The binding site on this STAS/SEC14 domain-containing protein from Hymenobacter posed a mixed chemical problem. Hydrophobic side chains on its helices and strands lay among arginines, glutamates and exposed backbone groups, so a binder had to cover nonpolar surface while leaving polar groups with partners or access to water. All structures and binding effects described here were predicted by computation, and none was measured experimentally.

Target sequence: MFFALNSVAAQIEPDFQLIRWEWAGPIVREDFRAAFEKLVTCSTAHGITRWLADISRMPPVGIDEQAWLSEMWMEQFAAAGIQAVAVIEPIALHNQLVVESILADGRRYIRVEIQFFSDIPAALDWLAGSDQQAQQLEARWEQNKAQDKWGGPHPSLPE

Starting nanobody (VHH) sequence: QVQLVESGGGLVQAGGSLRLSCAASGRTFDDLYMGWFRQAPGKERESVAAISLRTGFTHYADSVKGRFTISRDNSKNTVYLQMNSLKPEDTAVYYCAAQEGIGIFRASFYDYWGQGTQVTVSS

This is the structural model for those sequences.
């Protein structure tokens, strides 16, 4: 199951209780918050326990959105039943610091394994538990991106 | 307060095996993320392996994946590191460490540390 909301493109893999999402595009205030809330509500609705969060190309997150993530969103995330998150490292140094700050703020009450990866195959292998399943998940993602299921003015990017 | 005690270190020949143990005491252990770190002389301390006592999820450094296995026995409040196919490069002091709540495979997030146990792999 695939969906796009603003700058987020996501694929739900029910057999793995997994959502893979990427941020590709600009950060627009209310759209940013709506996208992050949707990721949590989708996770709850589909019994998702595992995230692959590709934030590698995310634009620099502003101070207001960083504060909102720490103060409002992390509590919602903590309640969603997520057990493991594989994060694809942000390219922007600023966002590496934002992620570390948000995790430091929530570390004592969030009960989630969070690991950082530089490449998708390694992250999928960790989440799926086998290289074969990781390859299957990557192939499904690439197929849907190639079919331009995201829509918008650029076929390879969600709106 | 969490107290961690390592055991099982020693001298072994290359290609051999060793099993490290880390016994945890002081509080409920089903909420810990426990791991092993190592430090060779003149080098930075590096992550080796970790396991969530809550979920059983494991993580390994690339240098040990396929050779080392981390496991838990919650009834004994103990985590084990089975080290197979040992190489001279595995020679280090091995430290057990623990985090509460969140589980992140980075040393800066671990609050509790053991005293360390020496592992020496001869060629």
């Amino acid at each position: 199951m695939f969906f796009a909301l603003n700058s987020v493109a996501a694929q739900i893999e029910p057999d793995f209780q997994l959502i893979r999402w990427e941020w590709a595009g600009p950060i627009v205030r209310e759209d940013f918050r709506a996208a992050f809330e949707k990721l949590v509500t989708c996770s709850t609705a589909h019994g998702i326990t595992r995230w692959l969060a590709d934030i590698s190309r995310m634009p620099p997150v502003g101070i207001d959105e960083q504060a909102w993530l720490s103060e409002m969103w992390m509590e919602q995330f903590a309640a969603a039943g997520i057990q493991a998150v594989a994060v694809i490292e942000p390219i922007a140094l600023h966002n590496q610091l934002v992620v570390e700050s948000i995790l430091a703020d929530g570390r004592r009450y969030i009960r989630v394994e969070i690991q950082f990866f530089s490449d998708i195959p390694a992250a999928l292998d960790w989440l799926a538990g086998s290289d074969q399943q990781a390859q299957q998940l990557e192939a499904r993602w690439e197929q849907n991106k190639a079919q331009d299921k995201w829509g918008g003015p650029h076929p390879s990017l969600p709106e | 307060q969490v107290q961690l005690v390592e055991s099982g270190g020693g001298l072994v020949q290359a290609g051999g095996s060793l099993r490290l143990s880390c016994a945890a005491s002081g509080r409920t252990f089903d909420d810990l993320y426990m791991g092993w770190f190592r430090q060779a002389p003149g080098k930075e301390r590096e992550s080796v392996a970790a396991i969530s006592l809550r979920t059983g999820f494991t993580h390994y450094a690339d240098s040990v994946k396929g050779r080392f296995t981390i496991s838990r026995d919650n009834s004994k409040n103990t985590v084990y590191l089975q080290m197979n196919s040992l190489k001279p490069e595995d020679t280090a002091v091995y430290y057990c460490a623990a985090q509460e709540g969140i589980g992140i495979f980075r040393a800066s997030f671990y609050d509790y540390w053991g005293q360390g146990t020496q592992v020496t792999v001869s060629s």

Residues are numbered sequentially along each chain, without an antibody numbering scheme. In the starting model, the binder's CDR3 loop lay between the target helix bearing Leu103 and Arg107 and the strand running from Glu113 to Phe117. CDR1 and CDR2 met target Arg111 and Glu113, with CDR2 extending to target Trp126.

## Step 1: Positions 102 and 109

Leucine in place of Ile102 and methionine in place of Phe109, both in CDR3, were predicted to weaken binding greatly. Both original residues had packed against target Leu103 and Arg107, and the variant could not be placed reliably on the target. Because the replacements were also hydrophobic, side-chain shape probably mattered at one or both positions. The starting design remained the running best.

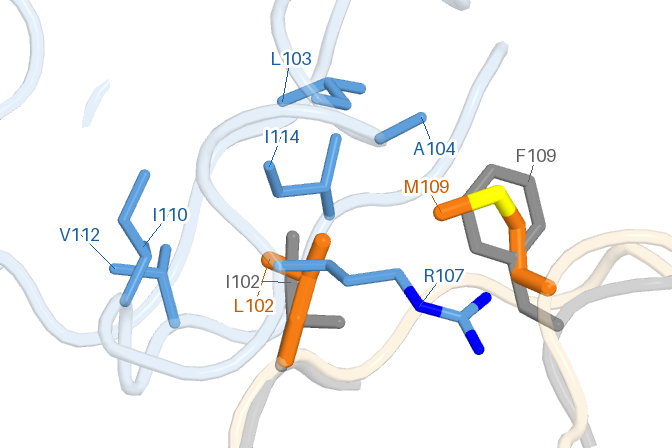
Leucine in place of Ile102 and methionine in place of Phe109 near target Leu103, Arg107 and Ile114, with old side chains gray, new ones orange and target residues blue. Each close-up shows one of several predicted models, with close polar atoms joined by dashes; the text counts only contacts that most of the models share.

## Step 2: Positions 33 and 100

Tryptophan in place of Tyr33 in CDR1, with leucine in place of binder Glu100 in CDR3, also weakened predicted binding sharply. Tyr33 had rested against target Glu113 and hydrogen-bonded to Gln115, while binder Glu100 had formed a salt bridge with target Arg108. No dependable binding mode emerged. Crowding by the larger ring and loss of the charge pair were both plausible causes, and neither edit was kept.

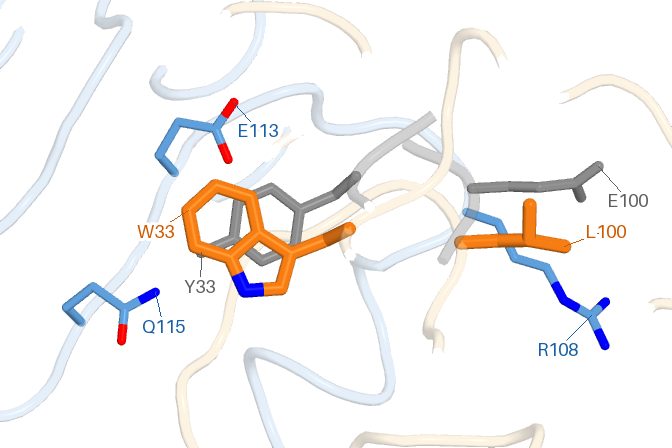
Tryptophan in place of Tyr33 and leucine in place of binder Glu100, with target Arg108, Glu113 and Gln115.

## Step 3: Positions 33 and 55

Threonine in place of Tyr33 and asparagine in place of Thr55 in CDR2 were predicted to strengthen binding, and the variant became the running best. Thr33 only grazed target Glu113 and lacked the tyrosine's hydrogen bond to Gln115. Position 55 exchanged a hydrogen bond to target Glu113 for faint contact with Gln83 and Glu113, and binder Phe57 lost its packing against target Arg50. These thinner contacts did not explain the gain, which could not be assigned to either edit.

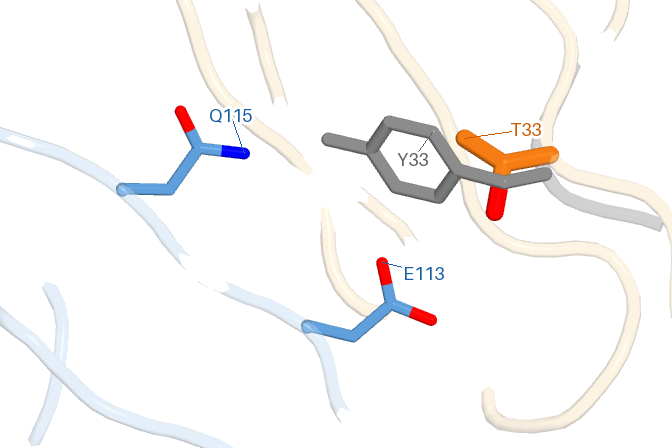
Threonine in place of Tyr33, beside target Glu113 and Gln115.

## Step 4: Positions 54 and 106

Predicted binding fell steeply with glutamate in place of both Arg54 in CDR2 and Arg106 in CDR3. Arg54 had formed a salt bridge with target Glu113, and Arg106 had paired with target Glu89 and Glu100. Reversing the charges would have set acids against acids, a likely reason that no convincing complex was found. Both arginines were retained.

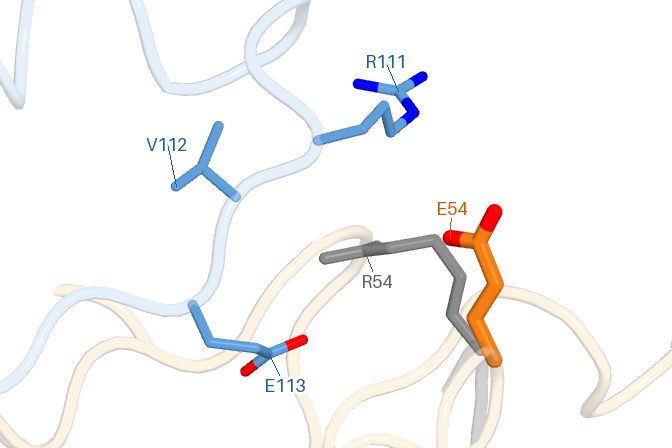
Glutamate in place of Arg54, overlaid on the earlier design's pose, with target Arg111, Val112 and Glu113.

## Step 5: Position 100

Aspartate in place of binder Glu100 left predicted binding essentially unchanged. The shorter acid gave up the salt bridge to target Arg108 and only brushed Arg107, Arg108 and Arg111, while binder Phe57 regained contact with target Arg50. The bridge therefore seemed dispensable, or at least easily offset. The edit was not carried forward.

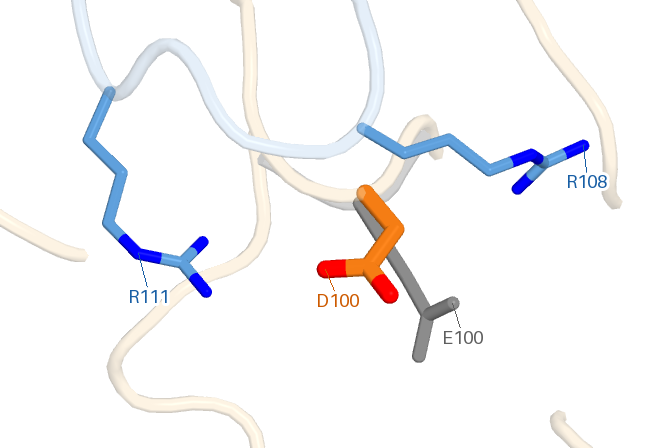
Aspartate in place of binder Glu100, near target Arg108 and Arg111.

## Step 6: Positions 33 and 110

Arginine in place of Thr33, together with aspartate in place of Tyr110 in CDR3, was predicted to weaken binding severely. The original residues had made only marginal contact, with target Glu113 and Arg107 respectively. Although each new charge was opposite to that of its target neighbor, the variant had no trustworthy placement and was set aside. Arginine may have fitted poorly, or Tyr110 may have supported the shape of the loop.

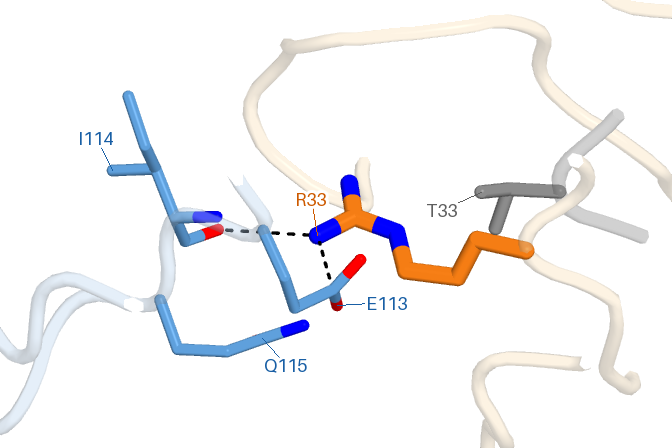
Arginine in place of Thr33, with target Glu113, Ile114 and Gln115.

## Step 7: Position 54

With tyrosine in place of Arg54, binding was predicted to weaken. The arginine had lain against target Arg111, despite their like charges, while pairing with Glu113. Tyrosine packed against target Arg111 and Val112 and hydrogen-bonded to the Val112 backbone, and binder Asn55 gained a bond to the backbone of target Gln83. These gains apparently did not repay the lost salt bridge and the reduced packing of binder Asp31 and Phe109, so Arg54 stayed.

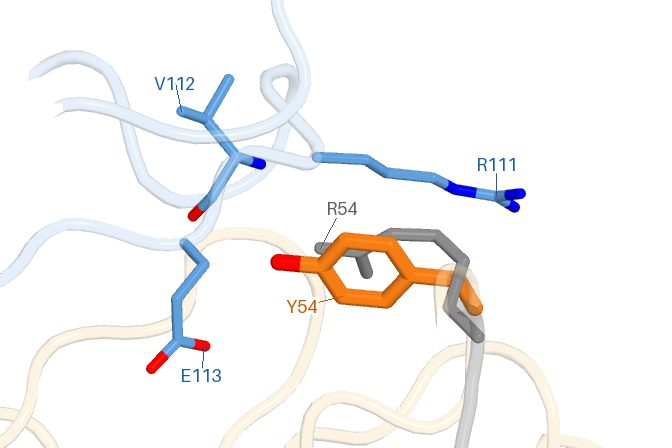
Tyrosine in place of Arg54, beside target Arg111, Val112 and Glu113.

## Step 8: Position 104

Leucine in place of Ile104 in CDR3 made no appreciable difference to predicted binding. Leucine kept the contact with target Phe116 and added Ile114, and binder Phe57 again reached target Arg50. However, the salt bridges from binder Glu100 to target Arg108 and from binder Arg106 to target Glu89 disappeared. The position appeared to accept either hydrophobic isomer, and the running best kept isoleucine.

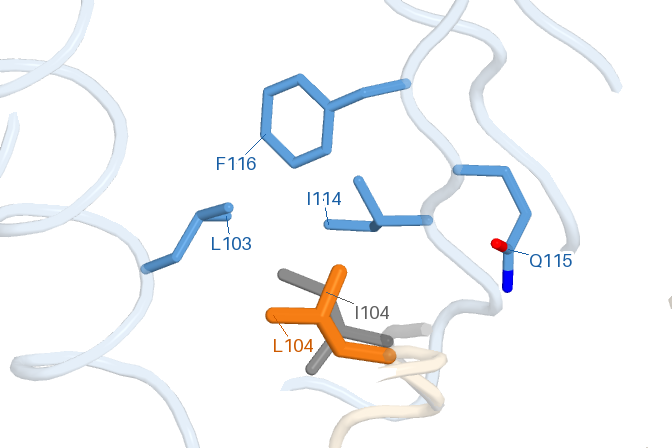
Leucine in place of Ile104, with target Leu103, Ile114, Gln115 and Phe116.

## Step 9: Position 54

Valine in place of Arg54 was predicted to weaken binding and was not adopted. The short side chain made no lasting contact with the target, forfeiting both the Glu113 salt bridge and the packing against Arg111. Binder Asp31 also lost its hold on target Arg111, although binder Ile102 gained contacts there and at Val112. Taken with the tyrosine result, this suggested that position 54 benefited from combining reach with positive charge.

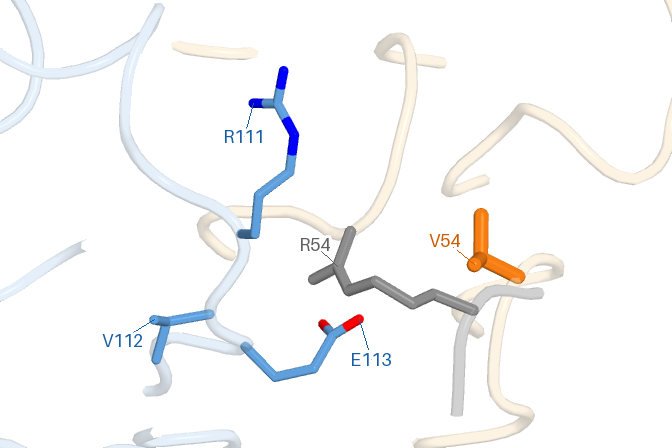
Valine in place of Arg54, with target Arg111, Val112 and Glu113.

## Step 10: Positions 58 and 109

Glutamine in place of Thr58 in CDR2 and isoleucine in place of Phe109 together reduced predicted binding. Position 58 kept its hydrogen bond to target Trp126, which came from the binder's backbone. Ile109 likewise kept a backbone bond to target Arg107 but lost the ring's packing against Leu103, Ala104 and Arg107. Uncovering this helix surface was a plausible cause, though the edits were not separated and several other contacts shifted. Neither was kept.

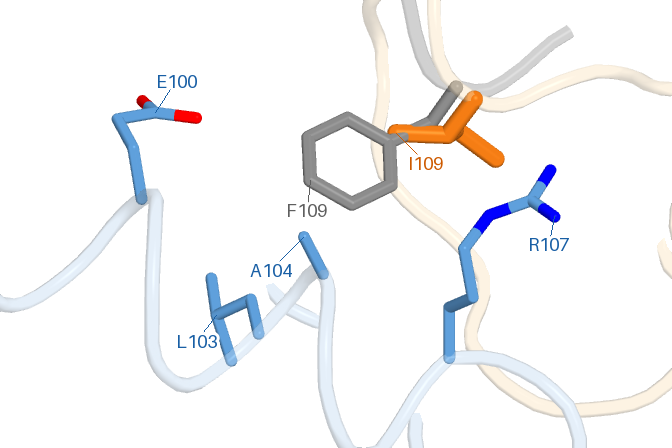
Isoleucine in place of Phe109, facing target Glu100, Leu103, Ala104 and Arg107.

## Step 11: Position 109

Tryptophan in place of Phe109 was predicted to strengthen binding and joined Thr33 and Asn55 in the running best. The indole preserved the contacts with target Leu103, Ala104 and Arg107 and added packing and a hydrogen bond to target Glu100. Tryptophan offers a broader face than phenylalanine and an NH donor, which plausibly suited a nonpolar patch bordered by an acid.

Elsewhere, binder His59 gained a hydrogen bond to target Glu113. The improvement came despite the loss of the salt bridges to target Arg108 and of a backbone bond between binder Ile102 and target Arg107.

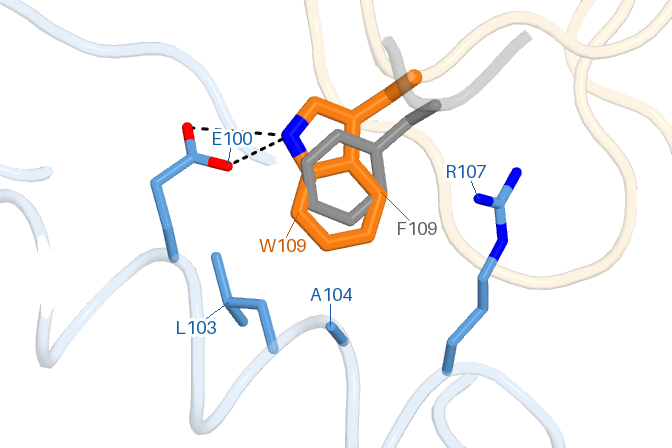
Tryptophan in place of Phe109, facing target Glu100, Leu103, Ala104 and Arg107.

## Step 12: Position 109

Aspartate in place of Trp109 caused a large drop in predicted binding, and the variant had no well-defined position on the target. A small acid could hardly replace the indole's cover of target Leu103 and Ala104, and it may also have been repelled by target Glu100. Any attraction to nearby target Arg107 was evidently insufficient. Trp109 was retained.

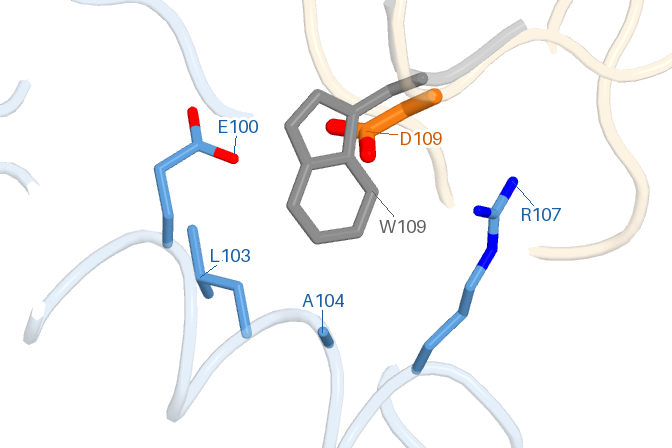
Aspartate in place of Trp109, overlaid on the earlier design's pose, with target Glu100, Leu103, Ala104 and Arg107.

## Step 13: Positions 31 and 33

Phenylalanine in place of Asp31 and lysine in place of Thr33, both in CDR1, were predicted to weaken binding greatly. In the running best, Asp31 formed a salt bridge with target Arg111, and Thr33 had come to pack against and hydrogen-bond with target Glu113. The variant yielded no reliable complex and was dropped. Losing the acid could have been responsible, as could a long cation at position 33, which would echo step 6.

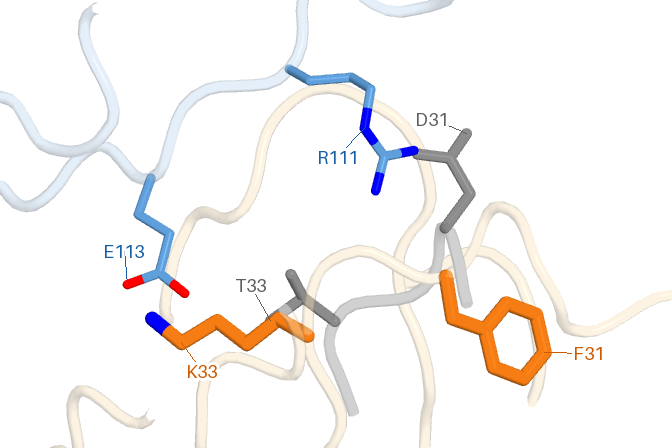
Phenylalanine in place of Asp31 and lysine in place of Thr33, near target Arg111 and Glu113.

## Step 14: Positions 33 and 99

Tyrosine in place of Thr33, with alanine in place of Gln99 in CDR3, strengthened predicted binding, and both edits entered the running best. The restored tyrosine packed against target Glu113 and hydrogen-bonded to Gln115, whereas threonine had bonded to Glu113. Gln99 had only skimmed target Arg107, and alanine made no persistent contact.

Binder Ile102 recovered its backbone bond to target Arg107, and binder Asn55 settled against target Gln83. Binder His59 traded hydrogen bonds for packing against target Phe117. Neither edit could be credited alone. Since Tyr33 had been removed in the favorable step 3, its value may have depended on its surroundings, or the partner edits may have driven both gains.

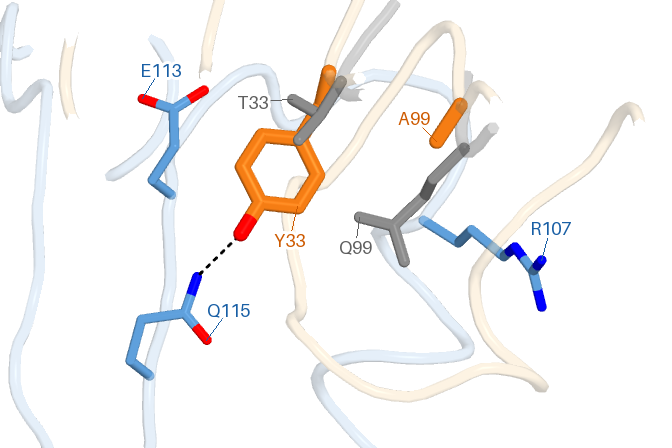
Tyrosine in place of Thr33 and alanine in place of Gln99, with target Arg107, Glu113 and Gln115.

## Step 15: Positions 31 and 52

Binding was predicted to be far weaker with isoleucine in place of Asp31 and threonine in place of Ser52 in CDR2. Asp31 had paired with target Arg111, while Ser52 had lightly touched target Glu113. The variant's placement was too uncertain to assign contacts, and neither edit was kept. As in step 13, removal of the acid was a reasonable suspect, but crowding by threonine's extra methyl group could not be excluded.

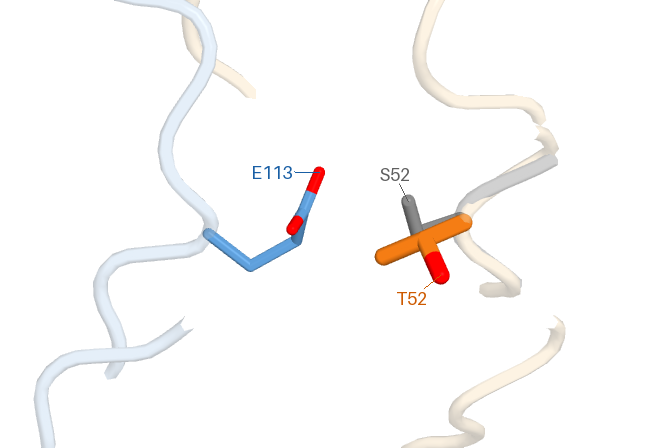
Threonine in place of Ser52, overlaid on the earlier design's pose, beside target Glu113.

## The resulting design

The best design overall came from step 14 and was predicted to bind far more strongly than the start, with a confidently modelled interface. It carried asparagine in place of Thr55, alanine in place of Gln99 and tryptophan in place of Phe109.

Final sequence: QVQLVESGGGLVQAGGSLRLSCAASGRTFDDLYMGWFRQAPGKERESVAAISLRNGFTHYADSVKGRFTISRDNSKNTVYLQMNSLKPEDTAVYYCAAAEGIGIFRASWYDYWGQGTQVTVSS

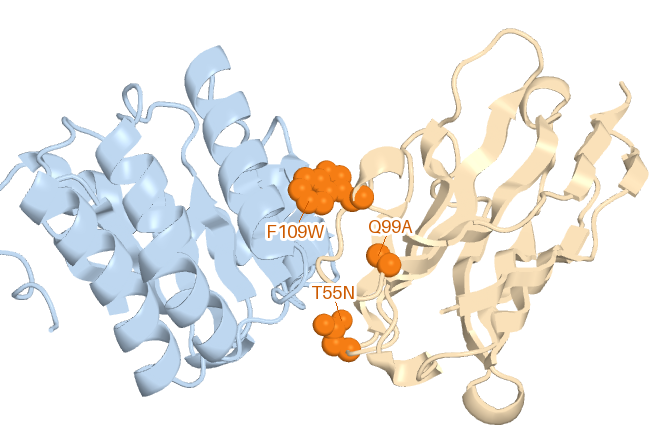
The whole final complex, with the target pale blue, the binder pale orange and the side chains that differ from the start shown as orange spheres.

## What the predictions favored

The predictions favored a CDR3 that combined backbone hydrogen bonds with fitted hydrophobic packing. Binder Ile102, Gly103 and Phe105 bonded through their backbones to the target segment from Arg107 to Gln115, while Ile102 and Ile104 covered target Ile114. Leucine served about as well at position 104. The clearest preference was for a large aromatic residue at binder position 109, over target Leu103, Ala104 and Arg107. Tryptophan did best there, although its hydrogen bond to target Glu100 did not persist in the final model.

Around this core, binder Phe57 packed against target Arg50, Ala84 and Trp126, binder His59 against target Gln115 and Phe117, and binder Arg106 against target Phe116. None of these was varied alone. Arginine was preferred at binder position 54, though its salt bridge was absent from the final model, where it lay against target Arg111 and bonded to that residue's backbone. Paired edits pointed more tentatively to an acid at position 31, facing target Arg111, and to tyrosine or threonine at position 33. Salt bridges to target Arg108 appeared expendable.

The predictions argued against an acid at binder position 109 and against tyrosine or valine at 54. With the caution due to paired edits, they also disfavored aliphatic residues at 109, charge reversal at 54 and 106, hydrophobic residues at 31, and tryptophan or long cations at 33.